Q: The target is a bacterial DUF721 domain-containing protein.

Target sequence: MSRRSPLRQPIPVGEVLQKILKPADLRLTEQRARIRWAWEQAVAEQFKAQSRLVDYQRKILWIEVPSSLWMQELQFVKPQILANLNELLGSGVVNDLRFRIGTEKQAKC

Starting minibinder: SREAIIRRLHRAFIRYLRERLGISRRRAIELFPELAREVAALARERGESFEDVARRFAEAFEQ

Here is the predicted structure of the unmutated complex.
């Protein structure tokens, strides 16, 4: 008879996400997870700490690096990274790597 | 404060979508207003404060 039921219902994260994510977001989520995995396989370990995959759109991977020196290093090995990505993902998934310096990402958090 | 909770929710949501779902930061930012509206709607539906429900969402995303 008491209305003191357990009123603290769980937070429905999954249901809310399903309401706000479009079907395209869900397909991109699977593809982006594969692309992130492939990036981690395709790049040599010494570059992993000095690079961060920040976006994928229009078949371009956007990579943040900490300095122009690291940008030059990654540009030099870019064809190898692209070849590795194509091997892992198939051609036509990643057409280019673009680099940018992420100075503000760390200057102040 | 309400602003502090919103900032926490925003940060946690973006991180969750990026790390767990592989959704880009840009897209996650675009989706945040929709999340905030759903949080507010849920709070109204349950008769709870926005801040309490938002905090619980933030905690869930942080796990």
């Amino acid at each position: 008879m008491s209305r003191r039921s357990p009123l603290r219902q769980p937070i429905p994260v999954g249901e809310v996400l399903q309401k706000i994510l479009k079907p395209a977001d869900l397909r991109l989520t699977e593809q982006r997870a594969r692309i992130r995995w492939a990036w981690e396989q395709a790049v040599a370990e010494q570059f992993k700490a000095q690079s961060r995959l920040v976006d994928y759109q229009r078949k371009i991977l956007w990579i943040e690096v900490p300095s122009s020196l690291w940008m030059q290093e990654l540009q030099f090995v870019k064809p190898q990274i692209l070849a590795n990505l194509n091997e892992l993902l198939g051609s036509g998934v990643v057409n280019d790597l673009r680099f940018r310096i992420g100075t503000e990402k760390q200057a102040k958090c | 404060s309400r602003e502090a909770i919103i900032r926490r929710l925003h940060r946690a949501f973006i991180r969750y979508l990026r790390e767990r779902l592989g959704i880009s930061r840009r897209r996650a930012i675009e989706l945040f207003p929709e999340l905030a509206r759903e949080v507010a709607a849920l709070a109204r539906e349950r008769g709870e404060s926005f801040e309490d429900v938002a905090r619980r969402f933030a905690e869930a995303f942080e796990q």

A: All structures and binding effects here are computed predictions, not experimental measurements.

Q: How does the binder mutant R20E/L21K fare?

A: It is inferior by the score, so the starting design remains the baseline. In helix 1, R20 has no stable partner, while L21 rests against target T29. The mutant cannot be placed reliably on the target, so contacts cannot explain the loss.

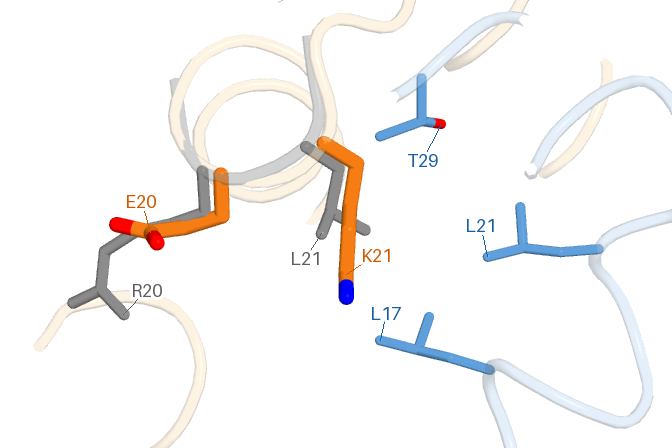
R20E/L21K overlaid on the earlier pose near target L17, L21 and T29, with old side chains gray, new ones orange and target residues blue. These views use one predicted model apiece and draw its polar contacts as dashes; some don't hold up in repeat predictions, and the text doesn't count them.

Q: What about G22L/L42I/F57S?

A: The score is essentially unchanged, and the baseline stays. Replacing the loop glycine with leucine adds packing against target R32, R36 and L53. However, I42 in helix 2 loses target P12, and S57 in helix 3 gives up phenylalanine's packing against target I11, V13 and V16. Gains and losses may cancel.

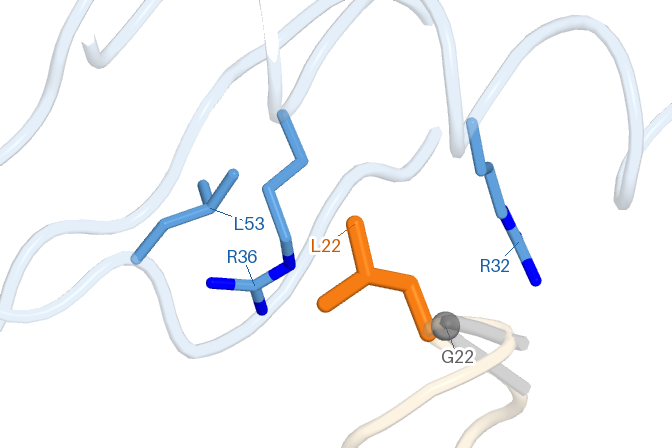
G22L near target R32, R36 and L53, with the old binder overlaid on the new pose.

Q: And R20E/R46N?

A: This mutant is far superior by the score and becomes the baseline. E20 forms a salt bridge with target R36, and neighboring binder residues R18 and E19 gain backbone hydrogen bonds to target R32. In helix 2, N46 loses arginine's hydrogen bonds to target Q9 and P10. Pairing helix 1 with a basic patch plausibly outweighs that, though neither change is tested alone.

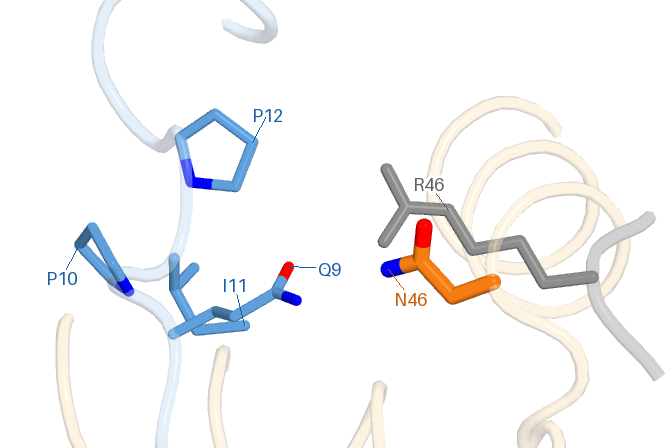
R46N beside target Q9, P10, I11 and P12.

Q: What does E19S/N46E do?

A: By the score, it is far inferior. Serine keeps the backbone hydrogen bonds at position 19 but loses the salt bridge to target R52. Position 46 only grazes target Q9 either way, making the lost charge pair the likelier cause.

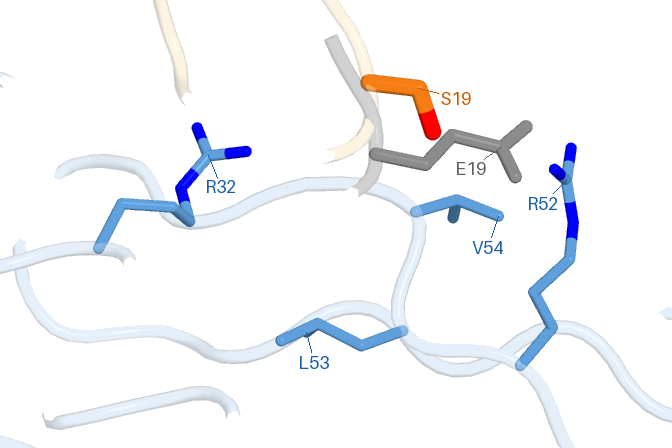
E19S beside target R32, R52, L53 and V54.

Q: How about E19K/E20L?

A: It too is far inferior. The salt bridges to target R52 and R36 disappear, neither new residue finds a lasting partner, and the binder shifts. Lysine and leucine seem poorly suited to this arginine-rich surface.

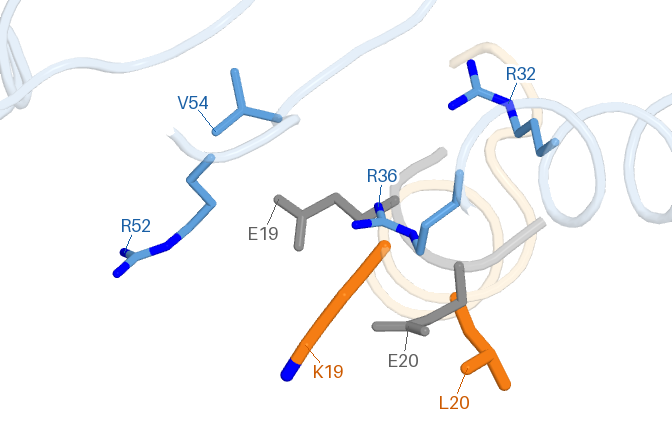
E19K/E20L beside target R32, R36, R52 and V54.

Q: What happens with I23Q/E62D?

A: The result is inferior by the score. Loop residue I23 packs against target L21 and T29, whereas glutamine hydrogen-bonds to target D25 and T29. In helix 3, D62 loses only a glancing contact with target K105. The new polar bonds may not repay the lost hydrophobic packing.

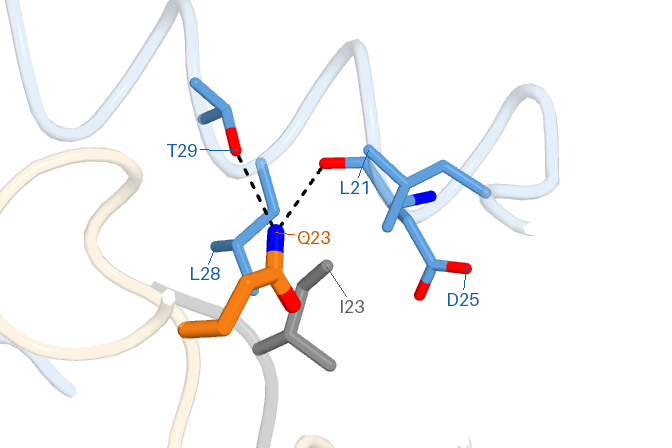
I23Q beside target L21, D25, L28 and T29.

Q: And L21K/L35F/A41K?

A: It is superior by the score, and all three changes enter the baseline. K21 still lies against target T29 and adds a hydrogen bond between their backbones. In helix 2, F35 packs against target V16 and I20, which leucine hardly reaches, and binder L31 also settles against that isoleucine. Position 41 stays off the interface. Fuller hydrophobic coverage may help, but no single change can take the credit.

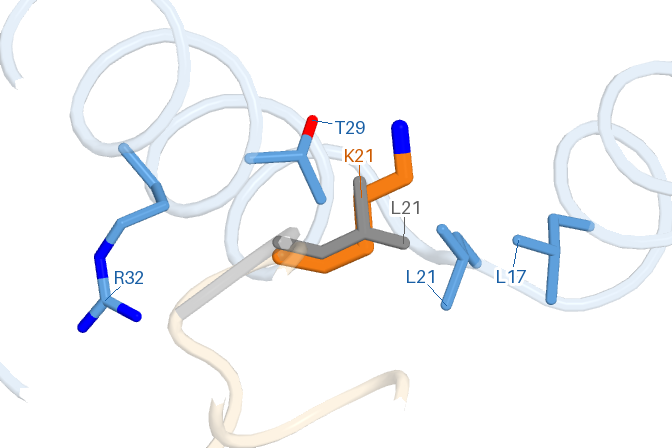
L21K beside target L17, L21, T29 and R32.

Q: Where does Y16L/F57M land?

A: This pair is inferior to the new baseline. In helix 1, L16 loses tyrosine's contact with target V13. Binder F57 spans target I11, P12, V13 and V16, while methionine retains only the first. The aromatic rings appear to cover this nonpolar patch better.

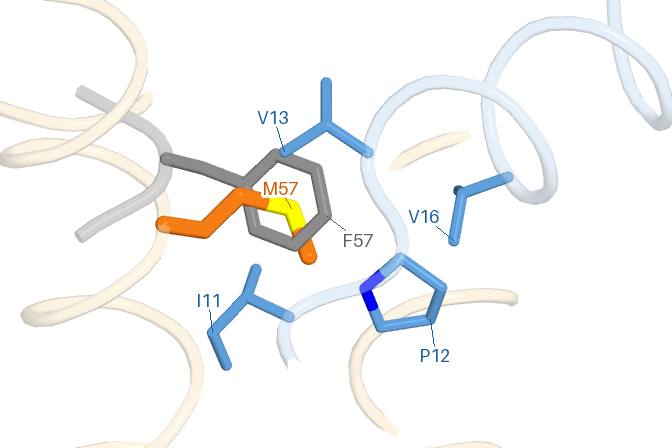
F57M beside target I11, P12, V13 and V16.

Q: What about E20Q/E34G?

A: By the score, it is inferior. Neutral Q20 hydrogen-bonds to target R36 but cannot form a salt bridge. G34 loses most of the contact with target I20, and glycine may also loosen helix 2.

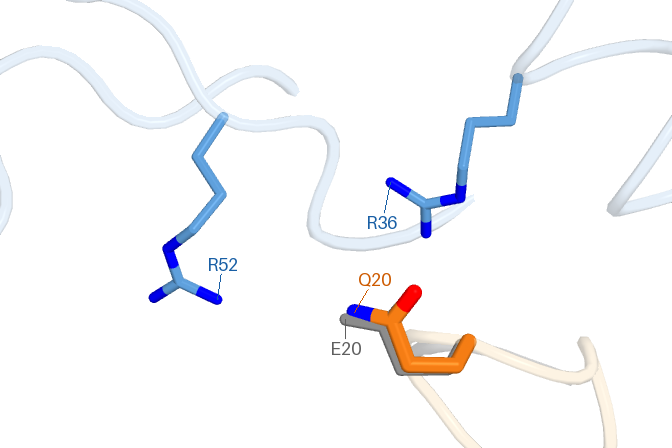
E20Q beside target R36 and R52.

Q: How does E19Q/F35L/N46L compare?

A: It is also inferior. Q19 keeps its backbone bonds and its packing against target V54 but loses the salt bridge to target R52. L35 only brushes target V16 and I20, and position 46 has no regular partner before or after. Lost charge and lost bulk could both contribute.

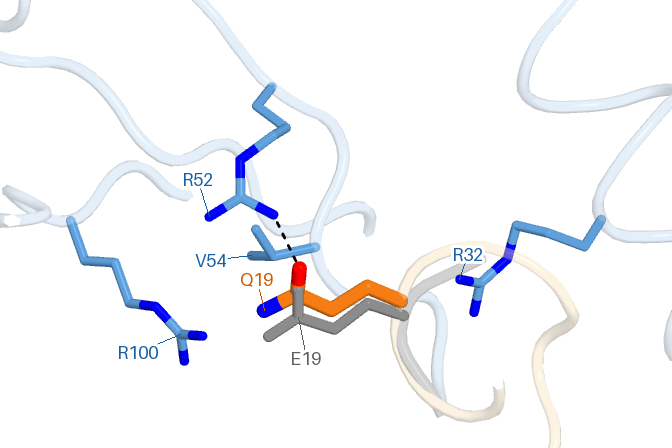
E19Q beside target R32, R52, V54 and R100.

Q: And E20R/F57I?

A: That mutant is far inferior by the score. R20 puts a positive charge beside target R36, presumably turning attraction into repulsion. The smaller I57 still reaches target I11 and V13, but no longer P12 or V16.

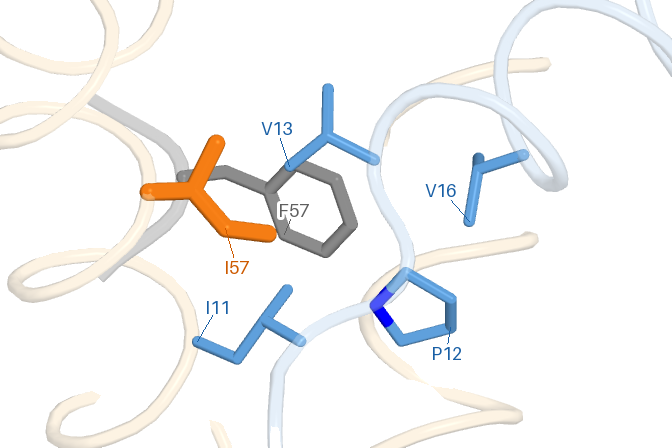
F57I beside target I11, P12, V13 and V16.

Q: What comes of L31Y/R56M?

A: The score marks it as far inferior. Tyrosine keeps leucine's contact with target I20 and adds others, including hydrogen bonds to target K22 and D25. In helix 3, M56 stays against target I11 but loses arginine's hydrogen bond to the target Q9 backbone. Binder F13, E20 and K21 each lose a contact too, so the larger ring may gain its contacts at the expense of helix 1.

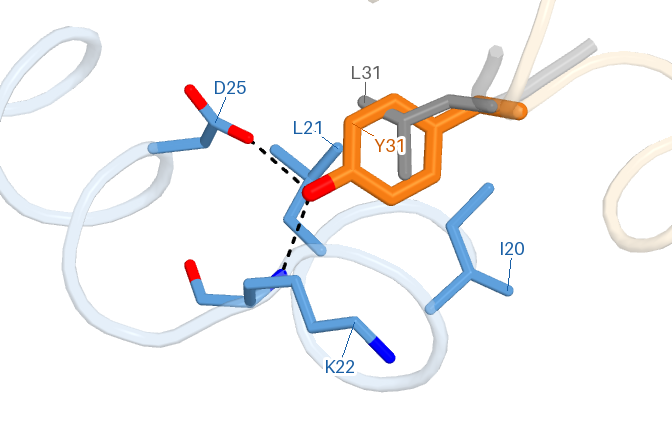
L31Y beside target I20, L21, K22 and D25.

Q: What about R15Q/L17V/R18V, all in helix 1?

A: It is far inferior by the score. Q15 removes a like-charge pairing with target R52, but V18 loses the salt bridge to target D55. Binder position 17 makes little contact either way. Valine favors helices less than leucine or arginine does, so two of them may also unsettle this segment.

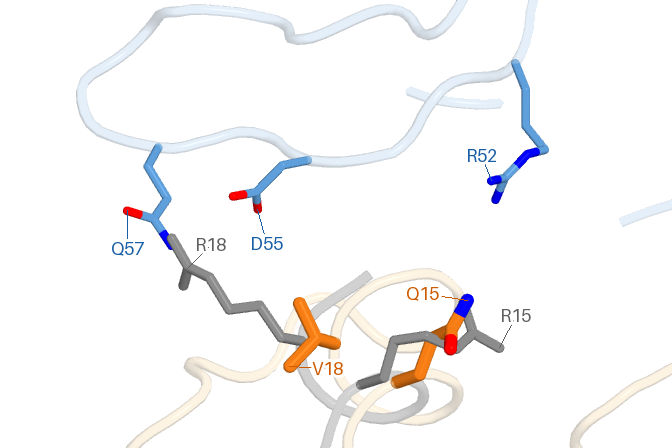
R15Q/R18V beside target R52, D55 and Q57.

Q: How does L31K/F61Y fare?

A: This one is far inferior as well. In the baseline, L31 meets target I20, and F61 in helix 3 meets target V13. Adding polar groups at these hydrophobic contacts could be costly, but the mutant's modelled position is too uncertain to tell.

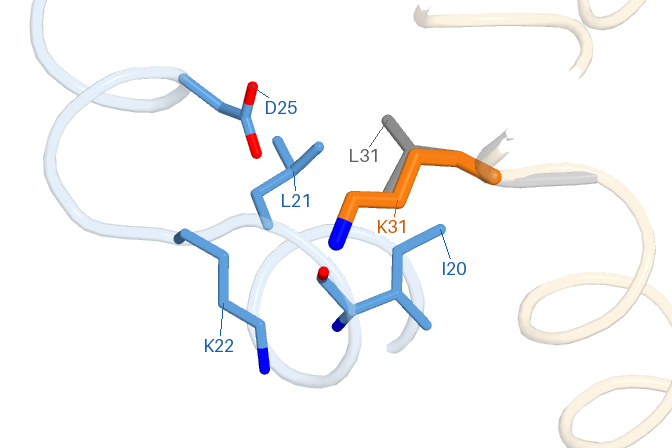
L31K overlaid on the earlier pose near target I20, L21, K22 and D25.

Q: And G22S/F57V?

A: By the score it is far inferior, and no dependable binding arrangement emerges. In the baseline, G22 only skims target L28 and R32, while F57 covers the patch around target V13. Serine might restrict the loop and valine might underfill the patch. Still, the earlier mutant containing F57S holds level, so ring loss alone is an uncertain explanation.

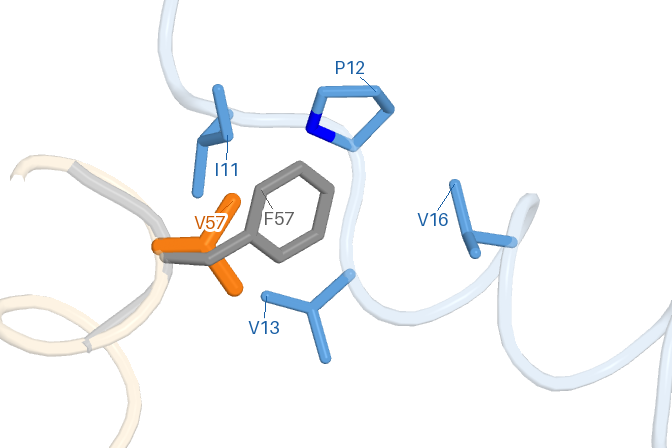
F57V overlaid on the earlier pose near target I11, P12, V13 and V16.

Q: What does R18M/R27K/R56V do?

A: It proves far inferior by the score. In the baseline, R18 pairs with target D55, R27 in helix 2 pairs with target D25, and R56 hydrogen-bonds to the target Q9 backbone. Lysine keeps the charge, but methionine and valine side chains cannot make such bonds. Without a trustworthy pose for the mutant, the cause stays open.

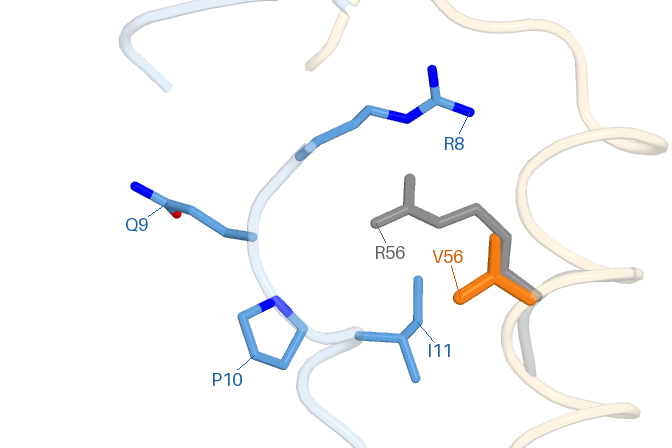
R56V overlaid on the earlier pose near target R8, Q9, P10 and I11.

Q: Which design is best overall?

A: The one carrying R20E/L21K/L35F/A41K/R46N. It is far superior to the start by the score, and its interface is predicted with confidence.

Final sequence: SREAIIRRLHRAFIRYLREEKGISRRRAIELFPEFAREVAKLARENGESFEDVARRFAEAFEQ

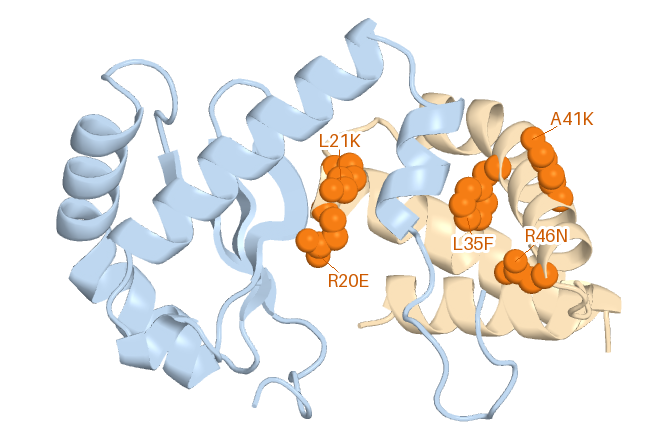
The final complex, with the target pale blue, the binder pale orange and side chains that differ from the start as orange spheres.

Q: What does this target want from a binder?

A: The predictions favor matched charges along helix 1: glutamates at binder positions 19 and 20 facing target R52 and R36, and arginine at 18 facing target D55. They also favor broad coverage of the target's hydrophobic stretch from I11 to L21, using aromatic rings at binder positions 16, 35, 57 and 61 and aliphatic side chains at 23 and 31. Binder R27 and R56 add polar contacts at either end of that stretch.

They disfavor neutralizing or reversing the paired charges, shrinking the rings, and trading hydrophobic packing for extra hydrogen bonds. Because every mutant combines changes, these preferences at individual positions remain inferences.